Side-chain swaps in an antibody Fv against ribosomal protein uL29

The target is bacterial large ribosomal subunit protein uL29: MAKKKDIRDMSNDQLTDQLSVLRKDLFNYEIEKLSGQLADTSQISKAKKNIARVKTLINKFNKDGEATNA

The starting Fv, numbered sequentially along each chain, is: VH: QVQLVQSGAEVKKPGASVKVSCKASGYTFTDYVMHWVRQAPGQGLEWMGYIYVKRSVIKYNEKFRGKATMTSDTSASTAYMELSSLRSDDTAVYYCARSDPAGTGMDYWGQGTTVTVSS VL: DIVMTQSPSTLSASVGDRVTITCKASQDTMGTYAWYQQKPGKAPKLLISDAFILQSGVPSRFSGSGSGTEFTLTISSLQPDDFATYFCQQETVLLATFGQGTKLEIK

Co-folded model of the target and the binder:
Amino acid sequence: MAKKKDIRDMSNDQLTDQLSVLRKDLFNYEIEKLSGQLADTSQISKAKKNIARVKTLINKFNKDGEATNA
Amino acid sequence: QVQLVQSGAEVKKPGASVKVSCKASGYTFTDYVMHWVRQAPGQGLEWMGYIYVKRSVIKYNEKFRGKATMTSDTSASTAYMELSSLRSDDTAVYYCARSDPAGTGMDYWGQGTTVTVSS
Amino acid sequence: DIVMTQSPSTLSASVGDRVTITCKASQDTMGTYAWYQQKPGKAPKLLISDAFILQSGVPSRFSGSGSGTEFTLTISSLQPDDFATYFCQQETVLLATFGQGTKLEIK
């Protein structure tokens, strides 16, 4: 039984890659909206929500690392 | 190697117009957003707008709508910004800067074009 | 309309100091936040993207953090090359807004 990797289990590098993908998705959705070509505008709010989740995990990861190495 | 080279300094009188160019090299011109940013003497940075050729999008900061006109020549990998009805408070350095559609910030900047408006 | 407010506006510091510059956005747009360094007569240089991602070729003494509406740039041990003006920025597809700048001067 294959499982999609939970973002909470991702490494900092994997989270950073995911963030780049989500940012590109959001940019394209926003552009499609500006040109009247976006059929499902809920994709913008979903992308923003997912970006926030990933950034929270990256920020926690970096904060814990900095505290240990400071 | 990514490079943005802008046209030279301009001295103009009030009421004139100016067209600043920004020639891109070292990357696929249409794949990136091109911004225009101004900086008046001793002041901060002020975003004017962007052009994104791949998606046929031009977005202006509303402050500059009607003042600035952004265009491009894809075959020359060159962005242009024309400023009309120049006033003395349009005196500034004007930068072009690119950004990745993934929102990575403005990673490469032109050297700036000084536009001086004086009578 | 987004206002980006930096503090302090001017900072005097010595080589080796740890310095922190703060940027506050008037609204949380869920946009990207970036930090730029500018030296006199030069174009700005991107240091940090998306609040914390260090750009290639930028020394590791630079770091960024923050979320929501408050963001910081930290230089862990100030070097002579770091005396410059620093700008924060918020960017969305719709607009970009810069902070007013922080001038970092040698003490």

None of these binders has been made or assayed, so every structure and binding effect is a prediction.

The first variant is H:A102V/L:V93D (H: and L: mark the binder's heavy and light chains; target residues have no prefix). H:A102 rests against K24, and L:V93 against F27, E30 and I31. Predicted affinity decreases, and the starting Fv remains the working design. No reliable pose emerges. An aspartate may be unwelcome beside nonpolar side chains and acidic E30, but either swap could be responsible.

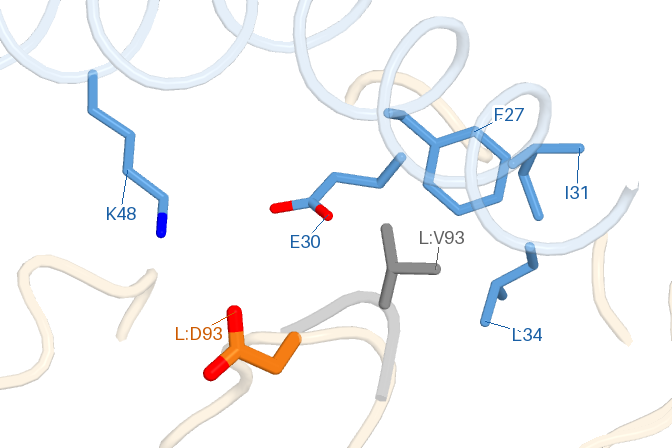
L:V93D overlaid on the earlier pose, with the old side chain gray, the new one orange, and target residues including F27, E30 and I31 blue. Each close-up shows one of several predicted models, with close polar atoms joined by dashes; the text counts only contacts that most of the models share.

L:M30E replaces a methionine that touches K48 and A52 and hydrogen-bonds through the backbone to R23. Predicted affinity is essentially unchanged, and the swap is set aside. Glutamate keeps the R23 and K48 contacts but forms no salt bridge and loses A52, while L:F52 parts from K55.

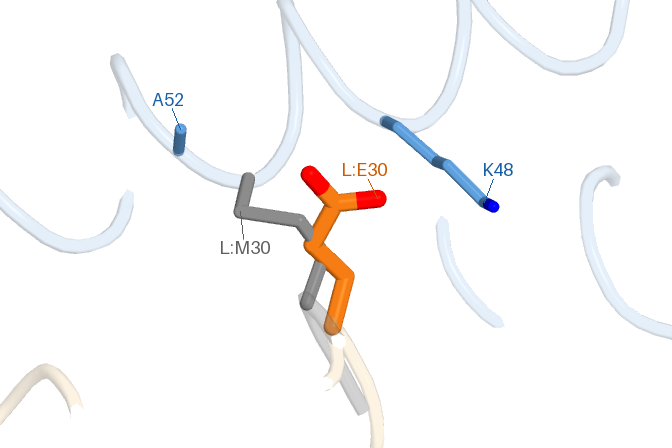
L:M30E with K48 and A52.

H:Y52F/L:G31R alters a tyrosine lying against F27 and a glycine with a backbone hydrogen bond to R23. The pair is predicted to diminish binding and is dropped. The pose is uncertain. Arginine may crowd the glycine's site or repel R23 and K48, though losing the tyrosine hydroxyl could also matter.

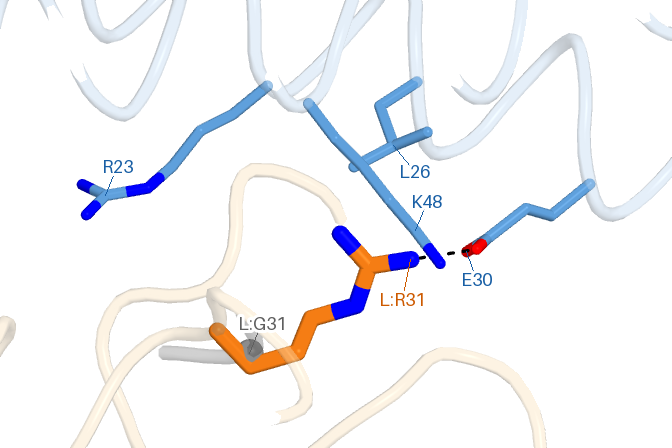
L:G31R with R23, L26, E30 and K48.

H:G103I enlarges a CDR-H3 residue that has no stable target contact. Predicted binding holds level, and the glycine stays. Isoleucine only grazes S20, probably burying too little surface to help.

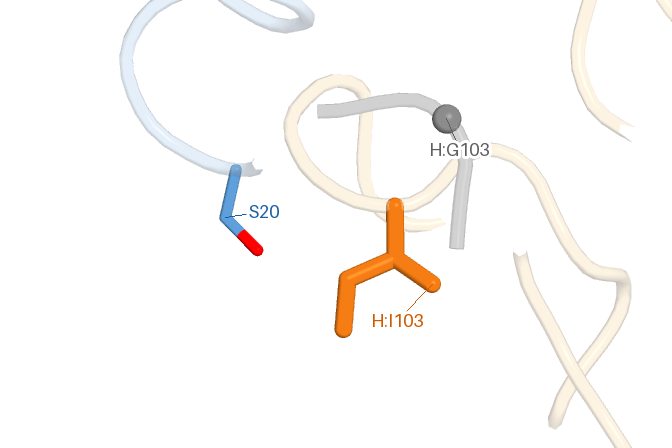
H:G103I near S20, with the old binder overlaid on the new pose.

H:T104I changes the neighboring threonine, which also lacks a stable contact. Predicted affinity increases, and this becomes the working design. Isoleucine settles against R23, while L:T32 loses its contact there. The nonpolar side chain plausibly suits the hydrocarbon stretch of that arginine.

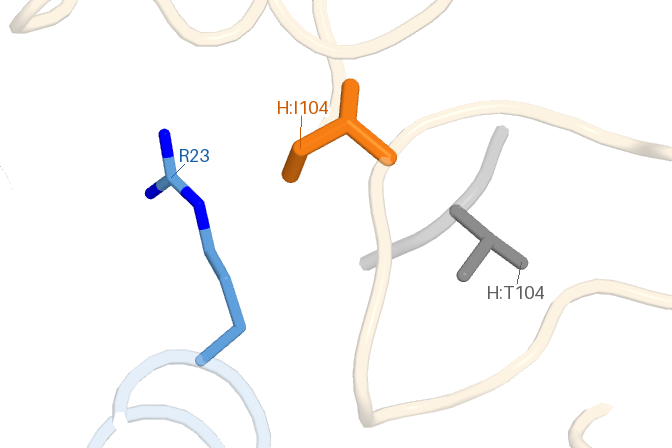
H:T104I with R23.

H:V33W/L:V93I enlarges two valines that meet F27, with L:V93 also touching E30 and I31. Predicted affinity decreases sharply, so both valines stay. The variant cannot be placed on the target with confidence. Crowding around F27 is a reasonable inference, especially from tryptophan, but the two effects are not separated.

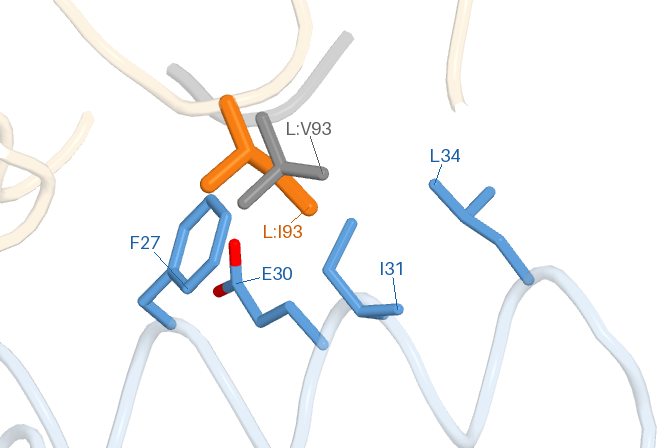
L:V93I with F27, E30, I31 and L34.

In H:P101A/L:F52I, the original proline contacts F27 and the phenylalanine contacts K55 and I58. These swaps are predicted to diminish binding and are not kept. Alanine still reaches F27, isoleucine holds I58 but loses K55, and L:T32 returns to R23. The cost may lie in the lost K55 contact or in a looser CDR-H3 without its proline.

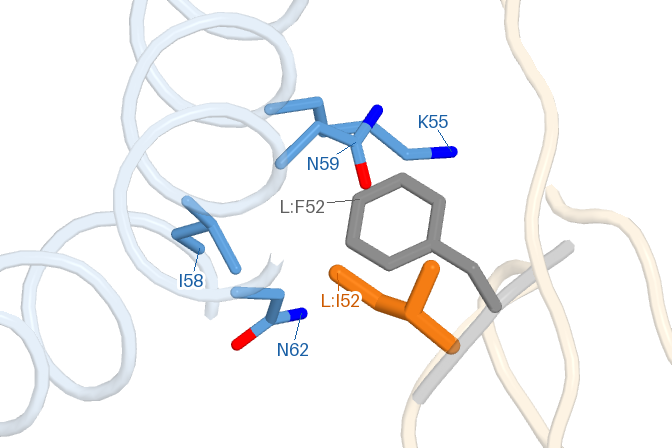
L:F52I with K55, I58, N59 and N62.

L:M30E/L:Y33L changes two CDR-L1 residues: the methionine now rests on K48, and the tyrosine makes no lasting target contact. The combination is predicted to boost binding and joins the working design. Glutamate forms a salt bridge with K48, while leucine stays off the target. The charge pair is a likely contributor, yet L:M30E alone formed none earlier. L:Y33L or the intervening H:T104I may help position it.

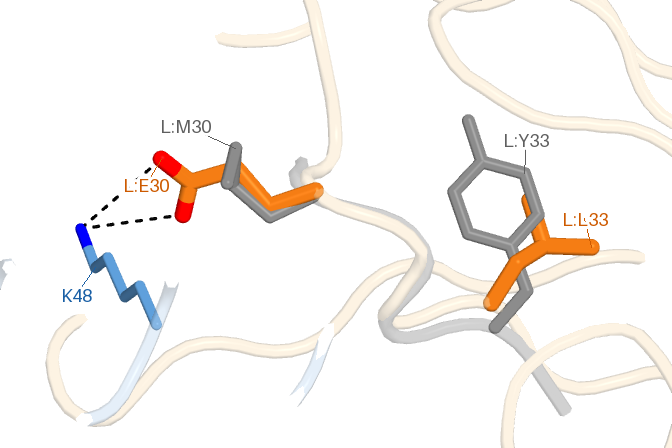
L:M30E/L:Y33L with K48.

L:I53F/L:V93H replaces an isoleucine that brushes L19 and a valine nestled among F27, E30, I31 and L34. There is little change in predicted affinity, and neither swap is adopted. Phenylalanine engages L19 and I58, histidine only skims E30 and K48, and L:L94 takes up contact with F27, E30 and I31. Gains and losses may cancel.

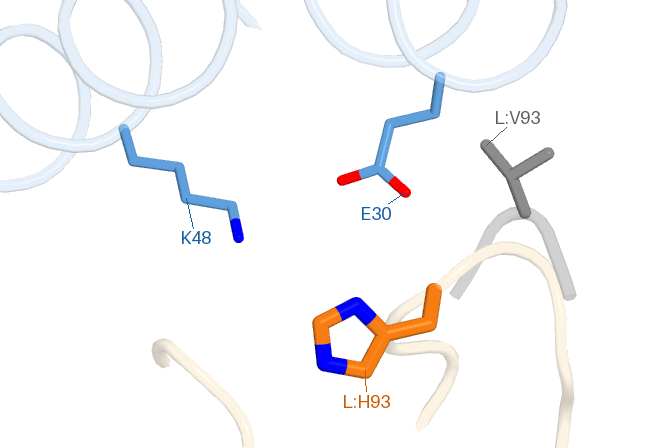
L:V93H near E30 and K48, with the old binder overlaid on the new pose.

L:G31V adds a branched side chain to a glycine whose backbone hydrogen bond now goes to K55. A large decrease in predicted affinity follows, and glycine is retained. Valine makes only glancing contact with R23 and K55, and L:D50 also loses its backbone bond to K55, although H:A102 gains contact with K24. The site probably needs glycine's small size or backbone freedom, consistent with the earlier variant containing L:G31R.

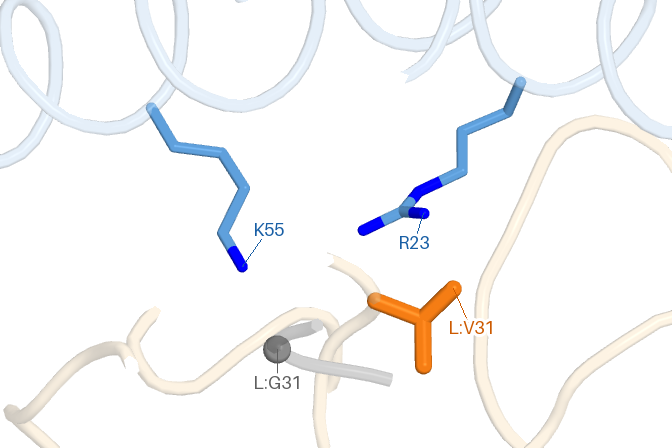
L:G31V with R23 and K55.

H:V33L/L:D50A alters the valine beside F27 and an aspartate that forms salt bridges with R23 and K55. The aspartate also lies against K55 and shares a backbone hydrogen bond with it. The variant is predicted to diminish binding greatly and is discarded. Leucine still meets F27, but alanine has no stable contact. The pose shifts, and the salt bridge from L:E30 to K48 breaks too. Removing the charge between two basic residues is the likeliest cause, though leucine may contribute.

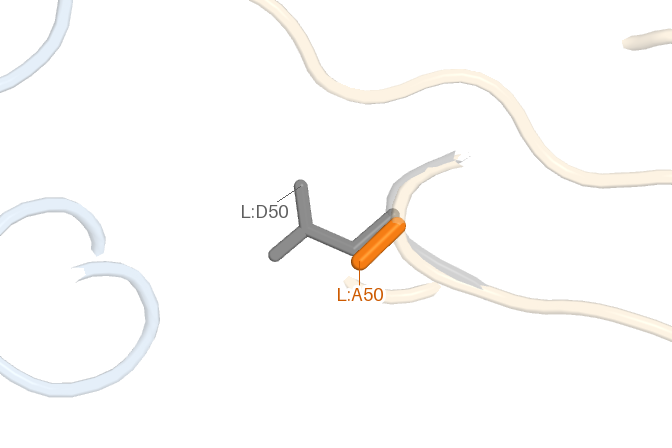
L:D50A, with the old binder overlaid on the new pose.

H:S99G/L:F52I changes a serine with no steady hold on the target and the phenylalanine now touching K55, I58 and N59. Predicted affinity increases, and both swaps are carried forward. Isoleucine preserves those contacts and neighboring L:I53 closes onto L19 and I58, while L:V93 leaves F27. A smaller side chain may let CDR-L2 sit closer, or glycine may relax CDR-H3. Since L:F52I also appeared in an unfavorable pair, it cannot take the credit alone.

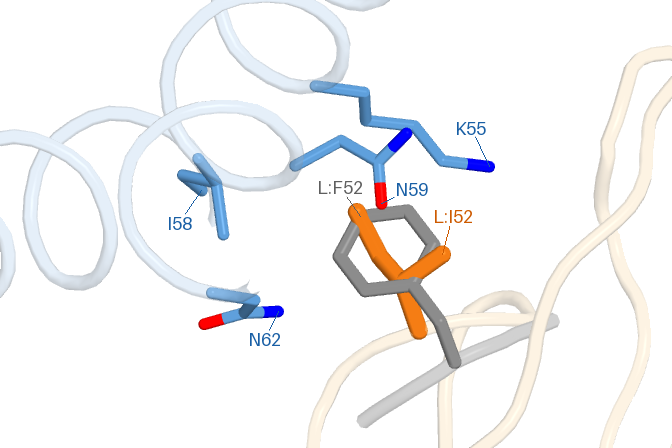
L:F52I with K55, I58, N59 and N62.

H:G103I returns on this working design, where the glycine lightly touches R23. Predicted affinity stays about the same, and the swap is left out. Isoleucine likewise only brushes R23, suggesting a peripheral position. Elsewhere, H:R55 gains a hydrogen bond to Q37 and L:V93 regains F27, without evident benefit.

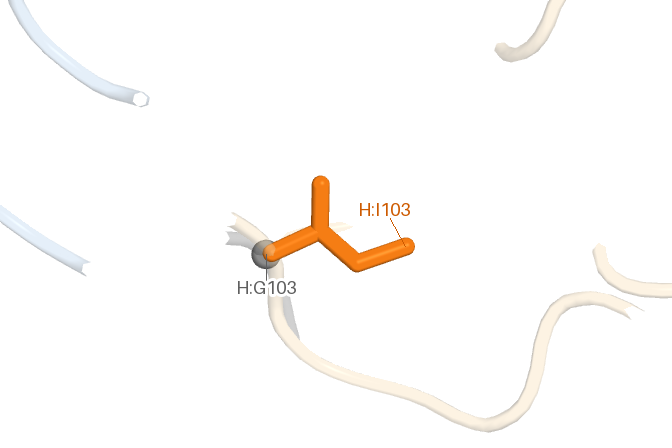
H:G103I, with no target residue near enough to draw.

H:M106F/L:A96S swaps residues in CDR-H3 and CDR-L3, neither in steady contact with the target. The predicted effect on binding is neutral, and the working design stands. Both new side chains remain off the target, which may explain the tolerance, while L:V93 trades I31 for F27.

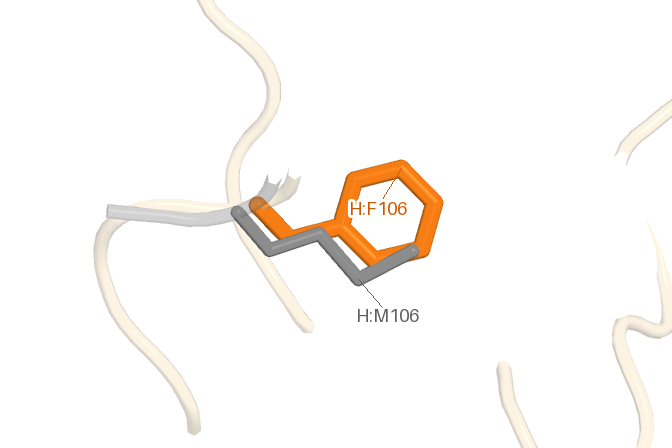
H:M106F in close-up.

H:V53A/L:L95S trims two nonpolar residues that do not consistently reach the target. Predicted affinity hardly moves, and the pair is passed over. Neither replacement gains a contact, so the interface appears undisturbed.

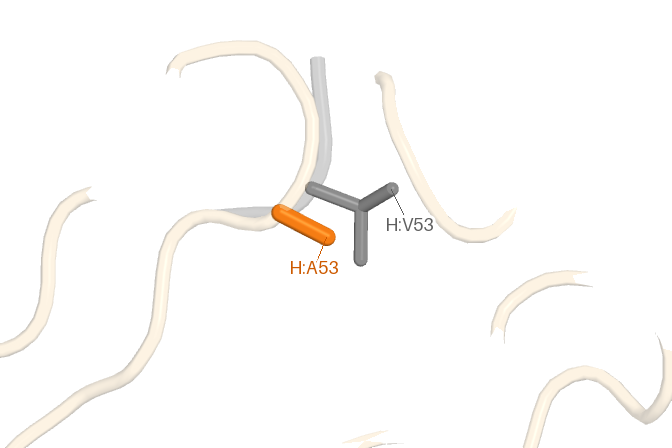
H:V53A in close-up.

L:A51V/L:L95S changes an alanine that grazes K55, along with the same noncontacting leucine. Binding is predicted to remain similar, and neither swap is kept. Valine still only skims K55, serine stays clear, and L:V93 recovers F27. Both edited sites seem marginal to recognition.

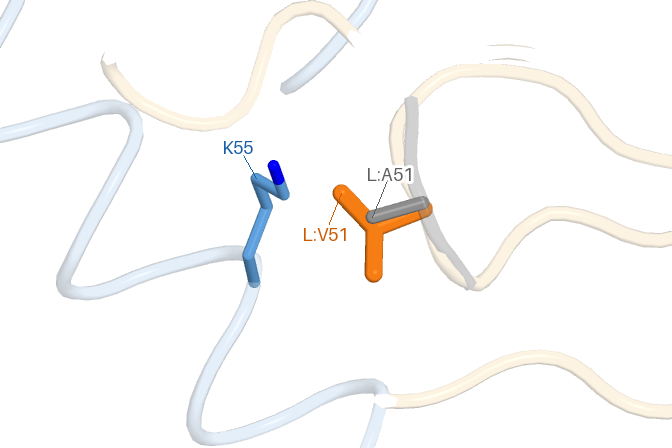
L:A51V with K55.

The best design overall is H:S99G/H:T104I/L:M30E/L:Y33L/L:F52I, with a confidently modelled interface and a large increase in predicted affinity over the start. Its sequence is: VH: QVQLVQSGAEVKKPGASVKVSCKASGYTFTDYVMHWVRQAPGQGLEWMGYIYVKRSVIKYNEKFRGKATMTSDTSASTAYMELSSLRSDDTAVYYCARGDPAGIGMDYWGQGTTVTVSS VL: DIVMTQSPSTLSASVGDRVTITCKASQDTEGTLAWYQQKPGKAPKLLISDAIILQSGVPSRFSGSGSGTEFTLTISSLQPDDFATYFCQQETVLLATFGQGTKLEIK

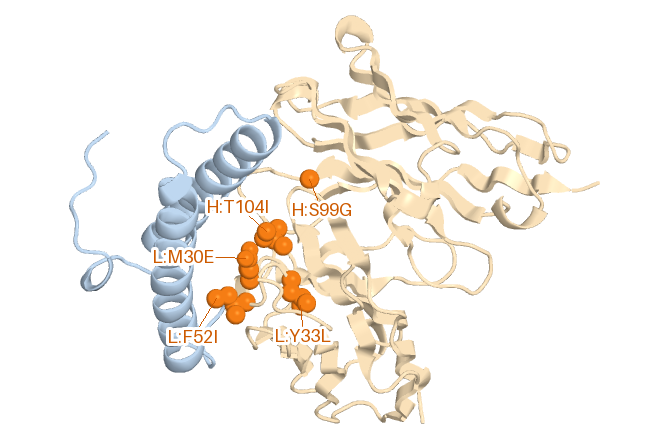
The whole final complex, with the target pale blue, the binder pale orange and side chains that differ from the start as orange spheres.

The predictions favor a binder that meets this target's basic helical surface with well-placed acids: L:D50 between R23 and K55, and L:E30, accompanied by L:L33, against K48. They also favor glycine at L:31, with its backbone bond to K55. Aliphatic side chains surround these polar contacts, with H:I104 on R23, and L:I52 and L:I53 together covering L19, K55, I58 and N59 in a design that includes H:G99.

The target's nonpolar patch is met by H:V33, H:Y52 and H:P101 around F27, H:R55 and H:V57 on I31, and L:V93 and L:L94 at L34. The predictions argue against replacing L:G31. Less directly, because these swaps came in pairs, they discourage removing the L:D50 charge, enlarging H:V33, giving up H:P101 or placing an acid at L:93. Adding bulk where a residue only grazes the target, as at H:103 and L:51, brings no predicted gain.